# Tuning a minibinder against a Clp protease subunit

The target was the ATP-dependent Clp protease proteolytic subunit from Flavonifractor.

Target sequence: MNFVQQIHFFGPINVSTAEMFRNMLLNAMNTQGLKGIEILMSSEGGDLNSGFTMYNYLRSFPLPTTVINMGAIESIALIPFLGAGIRRAVPNSRFLIHNFTWTFHNAPTNINRVEECSRSLSEDVERYLSIYHERTAGAQQPIDARLHLTGPAAVILNQAAFGAGILTTEDSSYPLLRQPAIYDRAFK

Starting binder, 66 residues: DPLFYGARLIPVEDIPRILMARALEQGLSPAQFSRLLRSYEVFLDDDIDPDEVRARYAELYREANR

Predicted starting complex, target first:
Amino acid sequence: MNFVQQIHFFGPINVSTAEMFRNMLLNAMNTQGLKGIEILMSSEGGDLNSGFTMYNYLRSFPLPTTVINMGAIESIALIPFLGAGIRRAVPNSRFLIHNFTWTFHNAPTNINRVEECSRSLSEDVERYLSIYHERTAGAQQPIDARLHLTGPAAVILNQAAFGAGILTTEDSSYPLLRQPAIYDRAFK
Amino acid sequence: DPLFYGARLIPVEDIPRILMARALEQGLSPAQFSRLLRSYEVFLDDDIDPDEVRARYAELYREANR
């Protein structure tokens, strides 16, 4: 018997949640008859390196991958979202592209430290843009992600997200979930 | 706990039936259903004919909207 693994990811991206995501992908790979994975995702983002790591694990996954925006995909969360081959969204969902931030703790700092932070953020912007441009290549109505990472934020709704190549399909229906018995009876 | 929900396996043989049920409940037209089904075709077993699934849904849709 063949299967699709459904994965739910709701919440922030950090080392712990990225580890949970990785473990779910690894466990799925041990499933006999696995045909692919479907990820139901909503996330405000969080840790940049964790987000890039999640993307790389997803891109390395050896079977078809689908991700569905279940509400909001914000900030770094767009990067693992772009890791899936099929990308969908439910009605009234949105994407947000905005500036990365660096938190300066209440401690002495100097110009060399500020310059190091600036270079680090610039490198993260370039990593984000490299992935974004690769995964949205050929978009009919491209969105300038660099503008929104370095200037005003963009809230992107489903039609614009499809035109920009963030979504691979116009389908916005609610996703496949484990059915209650009523569905089983109706369609024996 | 979140893994509990994220670890669920969906039998591929049930996918067409579940999609048709969800689509009919949402009132999707046959064209909208065709787009939904296309997103799942990559998962279907080779012996499942997507055109038969589309035809079956169109029939169910007509009955529900009589």

The site centred on the target's N-terminal strand, whose N2, V4 and Q6 formed backbone hydrogen bonds with binder V12, I10 and R8. The binder's first helix lay against target L176, Y183, D184 and F187 near the C-terminus, while its second helix reached target E38, P64, R88 and D171.

All structures and outcomes here came from computational prediction rather than measurement, and real binding may differ. Each variant was made from the best design so far, called the baseline, and compared with it.

## 1. R17L+L19Y+L28H

R17L+L19Y+L28H was predicted to bind more weakly than the start. In the binder's first helix, L17 gave up arginine's salt bridge to target D184 and its contact with F187. Binder Y19 gained a hydrogen bond to the backbone of target L176, but binder Q26 lost one to target Y174, and loop residue H28 stayed peripheral. The losses probably outweighed the gain.

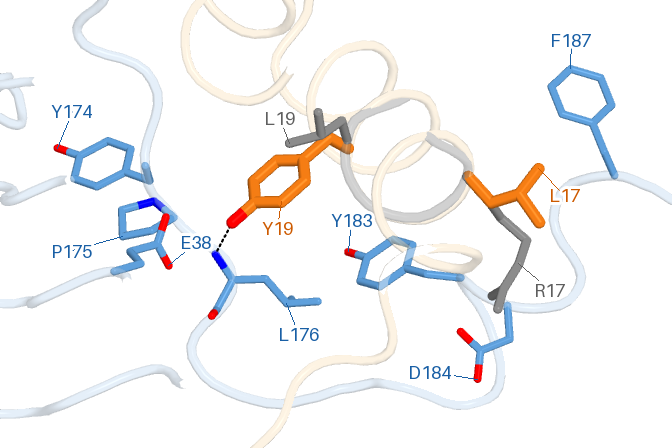
R17L and L19Y near target L176, D184 and F187, with old side chains gray, new ones orange and target residues blue. Only one of the repeated predictions is pictured each time, with dashes for its possible hydrogen bonds; the text follows the consensus of the predictions, so the two can differ.

## 2. Y5E+E25R+R35A

Y5E+E25R+R35A also weakened predicted binding. These positions, in the binder's strand, first helix and second helix respectively, at most grazed the target before or after mutation, so the contacts did not explain the decline.

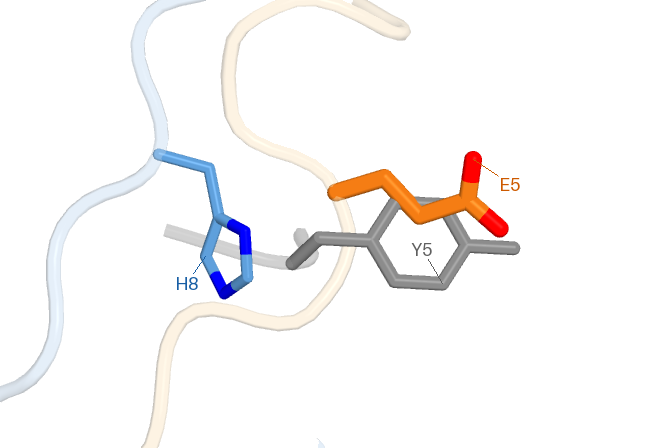
Y5E beside target H8.

## 3. Y5G+A7G+R8Q+S39N

Y5G+A7G+R8Q+S39N was predicted to bind more tightly and became the baseline. Backbone pairing lengthened, with binder G7, G5 and L3 bonding to target Q6, H8 and F10. Binder Q8 added hydrogen bonds to target Q6 and the L176 backbone. On the second helix, N39 settled against target I86, R88 and T169 and bonded to D171.

Glycine's flexibility may have let the strands align, and amide side chains suit polar surfaces because they both donate and accept hydrogen bonds. No single mutation could be credited.

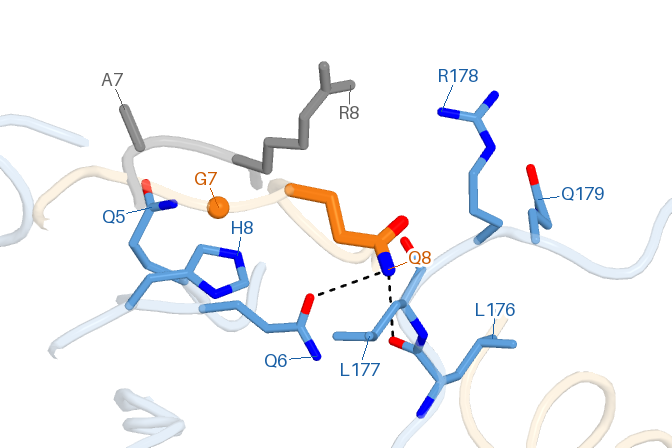
R8Q and A7G near target Q5, Q6 and L176.

## 4. R56S

R56S left predicted binding about the same and was not kept. Neither side chain at this third-helix position made lasting contact with the target. Binder Q8 lost its side-chain bonds to target Q6 and L176, suggesting that these were not decisive.

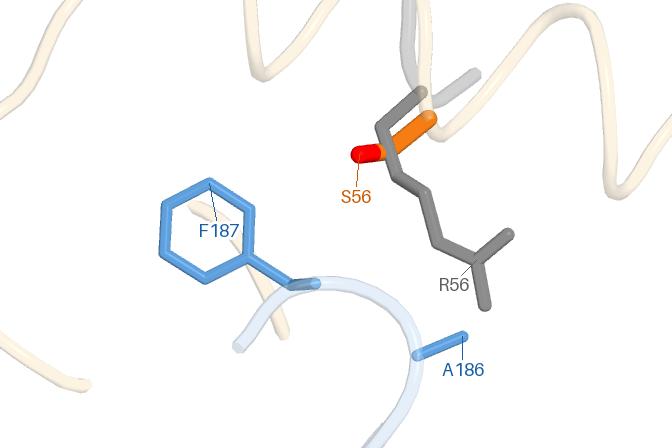
R56S with target A186 and F187.

## 5. G6N+I10F+P11H+I18V

With G6N+I10F+P11H+I18V, the design was predicted to bind much more weakly. Binder N6 met target Q5, binder F10 and V18 both reached target P180, and binder H11 kept proline's partners. However, binder Q8 lost hydrogen bonds and L9 left target T31. These modest losses hardly explained so large a drop, though three bulkier residues may have strained the strand.

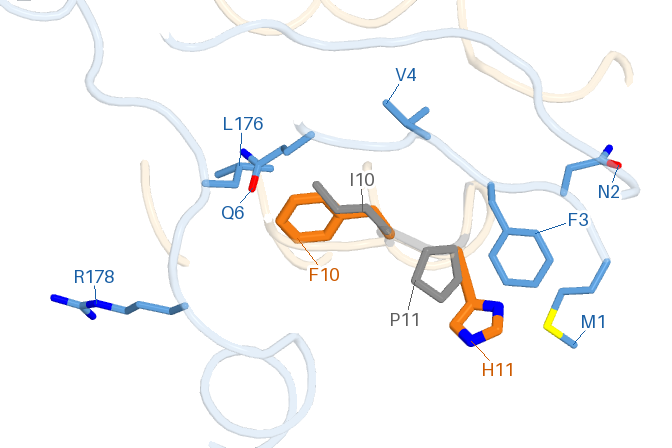
I10F and P11H near target M1, F3, Q6 and L176.

## 6. L3F+M20Y+Y40Q

Predicted binding was far weaker for L3F+M20Y+Y40Q. The binder's new F3 and Y20 kept the existing contacts, but Q40, on the second helix, lost tyrosine's hydrogen bonds to target E38 and R88. Glutamine may have been too short to bridge that charged pair. Binder D14 also approached target D184, a possible source of repulsion.

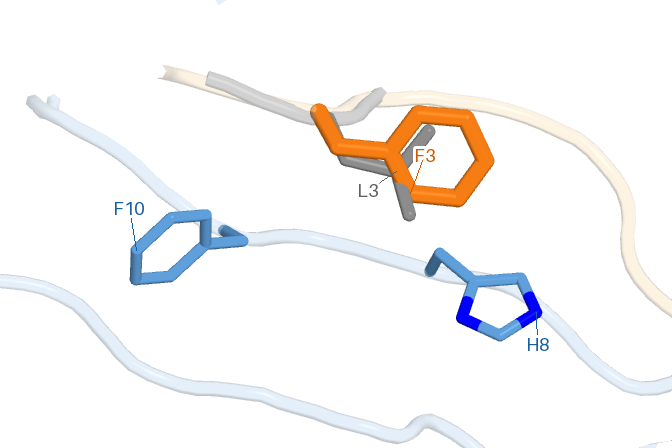
L3F beside target H8 and F10.

## 7. G5I+A21I+R22V+L24W

G5I+A21I+R22V+L24W was predicted to bind about as tightly as the baseline, which stayed in place. Binder I5 lost the backbone bond to target H8. In the first helix, V22 gained hydrophobic contact with target L176 and Y183, while binder I21 and W24 kept the same partners. Better helix packing may have offset poorer strand pairing.

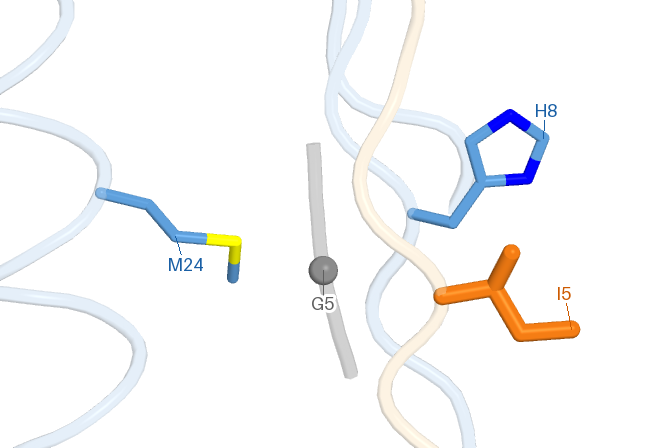
G5I near target H8 and M24.

## 8. L9T+A21M+L36N+F43T

L9T+A21M+L36N+F43T was predicted to bind much more weakly. Binder T9 lost contact with target T31, binder M21 with target F187, and binder T43 with target G36 and P64. New hydrogen bonds joined binder T9 to target Q5 and binder N36 to target D171 and S173. Such bonds compete with water, and probably could not repay the lost hydrophobic packing.

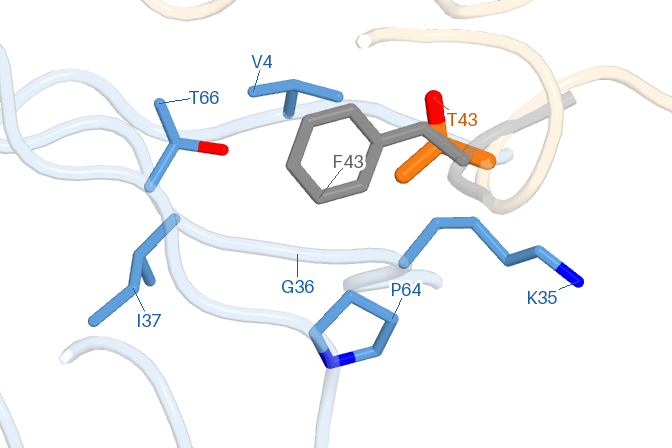
F43T among target V4, K35, G36 and P64.

## 9. R22S

R22S alone tightened predicted binding and was carried forward. In the first helix, arginine had only brushed target Y174, P175 and L176, and serine similarly skimmed target Y174 and Y183. Binder Q8 gained a backbone hydrogen bond to target Q5. The local contacts offered no clear explanation, though a smaller residue may have eased the fit of the target's C-terminal segment.

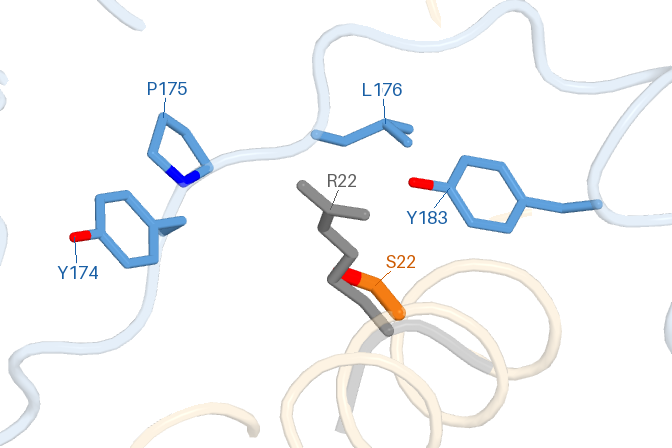
R22S near target Y174, P175, L176 and Y183.

## 10. M20K

The M20K variant was predicted to bind more weakly. The first-helix methionine had rested against target F187, whereas lysine scarcely reached it, and binder R17 and L60 lost contact with the ring too. A charged side chain probably disrupted the nonpolar cluster around this phenylalanine.

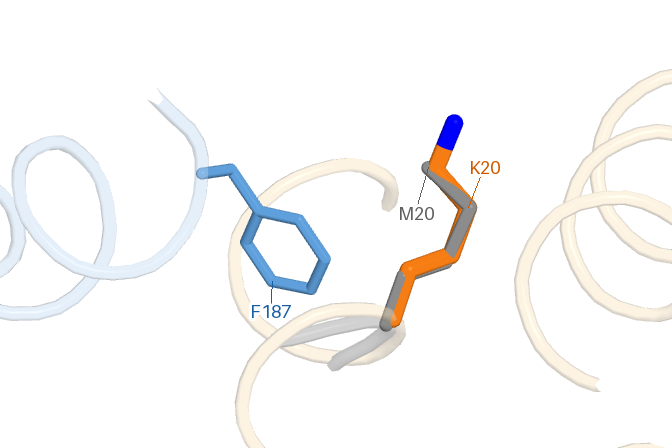
M20K beside target F187.

## 11. F4S+G7R+I15Y

F4S+G7R+I15Y sharply weakened predicted binding. Binder F4 had nestled among target F9, F10, G11, T17 and M20, a patch that the small, polar serine could not fill. Backbone bonds from binder positions 5 and 7 also disappeared. A new contact between binder Y15 and target V4 apparently could not compensate for the loosened strand.

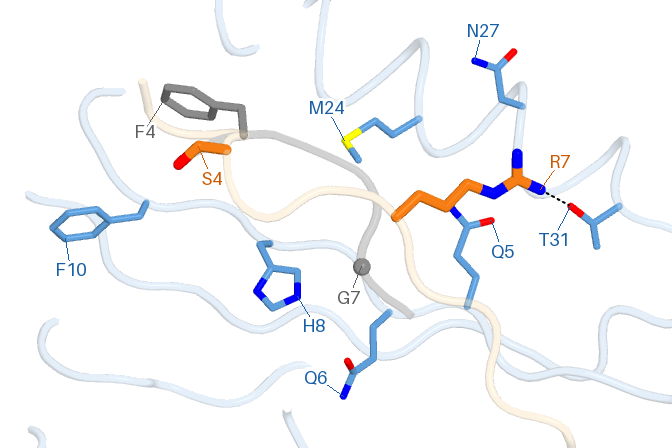
F4S and G7R near target Q5, Q6, H8 and F10.

## 12. L9V+I10M+V12W

L9V+I10M+V12W was predicted to bind far more weakly. The variant could not be placed reliably on the target, so its contacts were unknown. In the baseline, this stretch had paired with the backbone of target N2 and V4 and covered F3. A bulky tryptophan or reshaped strand side chains may have spoiled that fit.

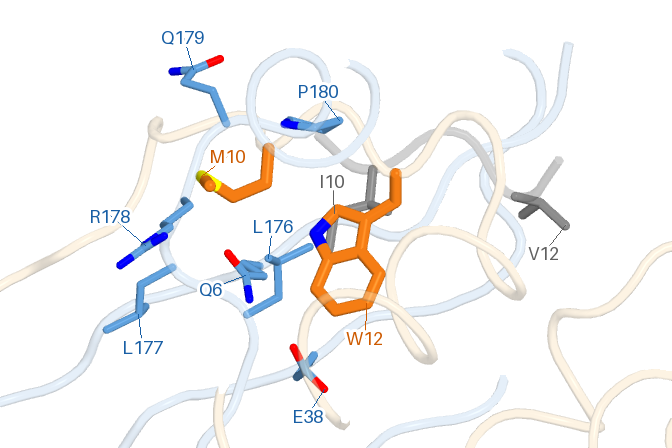
V12W and I10M laid onto the baseline's pose, near target Q6, E38 and L176.

## 13. R17N

R17N made little difference to predicted binding and was not adopted. Asparagine replaced the salt bridge to target D184 with hydrogen bonds to the backbone of D184 and F187. The salt bridge therefore seemed replaceable by other polar contacts, which the leucine side chain in variant 1 could not supply.

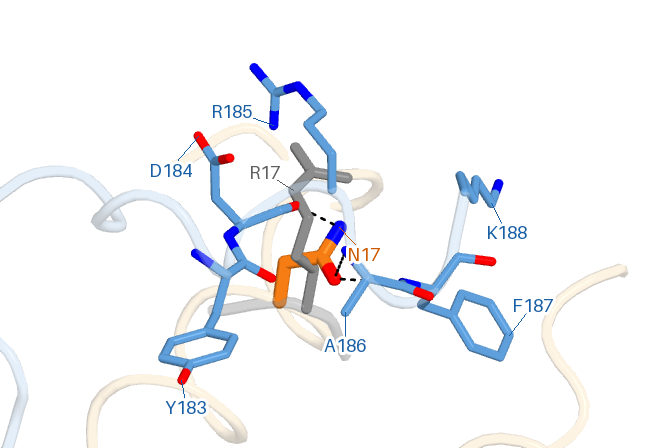
R17N near target D184, R185 and F187.

## 14. E25R+Y40Q+L60R

E25R+Y40Q+L60R was predicted to bind much more weakly. Reversing the charge at binder position 25 removed a salt bridge that this baseline made with target R178. Binder Q40 bonded to target E38 but not R88, and third-helix R60 largely lost target F187. Both variants containing Y40Q thus fared badly, although neither isolated it.

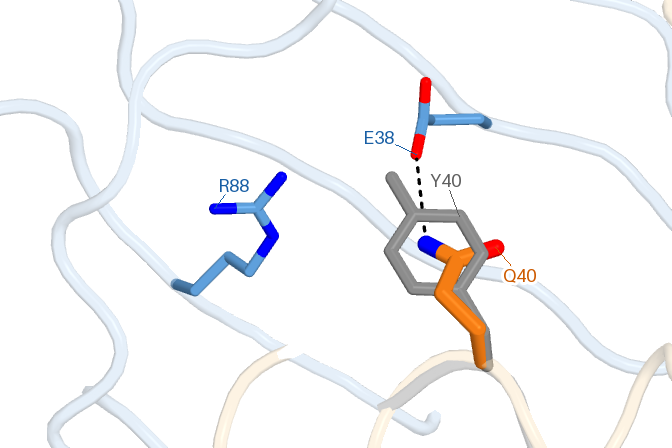
Y40Q beside target E38 and R88.

## 15. F4N+L9M+I10S

Predicted binding fell steeply with F4N+L9M+I10S, and no dependable bound arrangement emerged. Binder F4 had covered the patch around target F9, binder L9 had met target F3, and binder I10 had touched target Q6 and L176. Making two of these hydrophobic residues polar plausibly deprived the strand of its anchors.

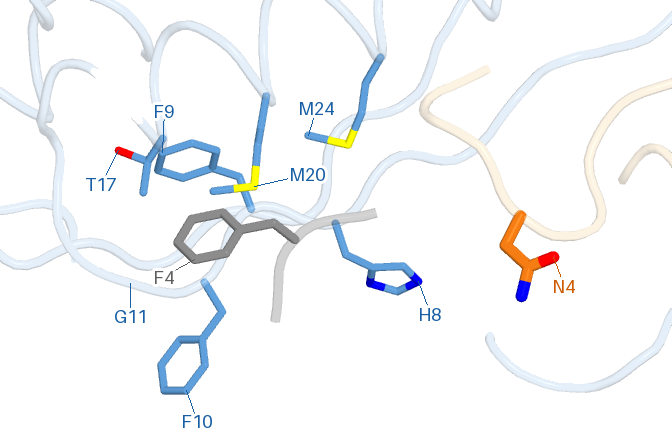
F4N laid onto the baseline's pose, near target F9, F10, T17 and M20.

## 16. D1S+I18Y+R56S

D1S+I18Y+R56S was predicted to bind more tightly, and all three mutations entered the baseline. First-helix Y18 kept isoleucine's contacts with target L176 and P180 but lost Y183. Binder S1 only grazed target F10, as aspartate had, and binder S56, neutral in variant 4, remained off the interface. Aromatic rings often pack well against proline, which may have helped, but the contacts did not establish the cause.

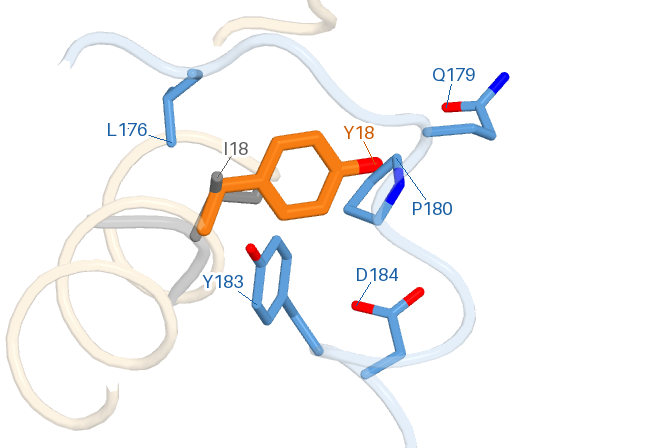
I18Y near target L176, P180 and Y183.

## 17. F4P+G5Y+G7A+Q8R

F4P+G5Y+G7A+Q8R was predicted to bind more weakly and was set aside. Binder P4 vacated the hydrophobic patch, and binder positions 3, 5 and 7 lost their backbone bonds, consistent with proline's poor fit in strands. Binder Y5 picked up target F9 and F10, and binder R8 bonded to the backbone of target L177 and R178, perhaps limiting the damage.

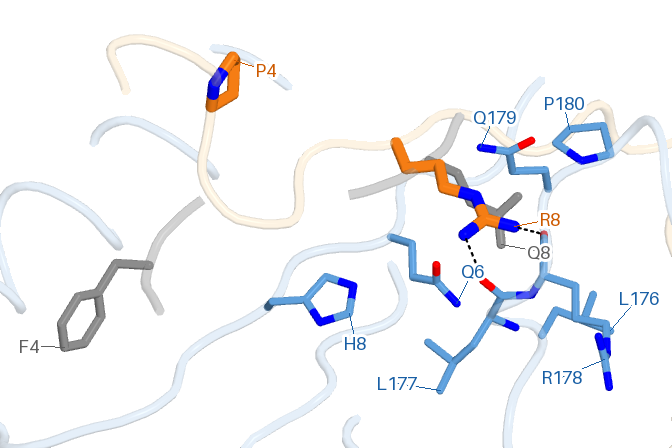
Q8R and F4P with target Q6, H8, L177 and R178.

## What this target wants from a binder

The best design was variant 16, which carried D1S+Y5G+A7G+R8Q+I18Y+R22S+S39N+R56S and was predicted to bind far more tightly than the start, with a confidently modelled interface.

Final sequence: SPLFGGGQLIPVEDIPRYLMASALEQGLSPAQFSRLLRNYEVFLDDDIDPDEVRASYAELYREANR

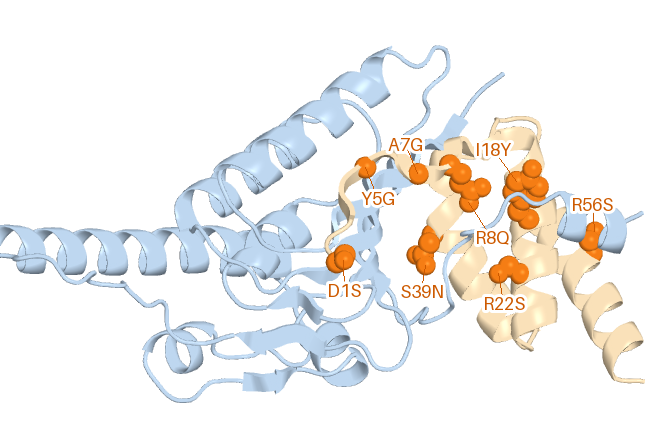
The final complex, with the target pale blue, the binder pale orange and side chains that differ from the start as orange spheres.

The predictions favored a binder strand paired along target N2 to F10. In the best design, it combined glycines at 5 and 7 and glutamine at 8 with hydrophobic anchors at F4, L9, I10 and V12.

In the binder's helices, they favored nonpolar M20, A21 and L60 around target F187, a hydrogen-bonding residue at binder position 17 and a small serine at 22. Binder Y18 suited target L176 and P180, and binder N39 suited target T169 and D171, though each arrived with other mutations. Binder Y40, bridging target E38 and R88, and binder F43, against target V4 and P64, appeared worth keeping aromatic.

The predictions argued against placing lysine at binder position 20 and, on evidence from combined mutations, against crowding the strand, interrupting it with proline or trading hydrophobic anchors for small polar residues.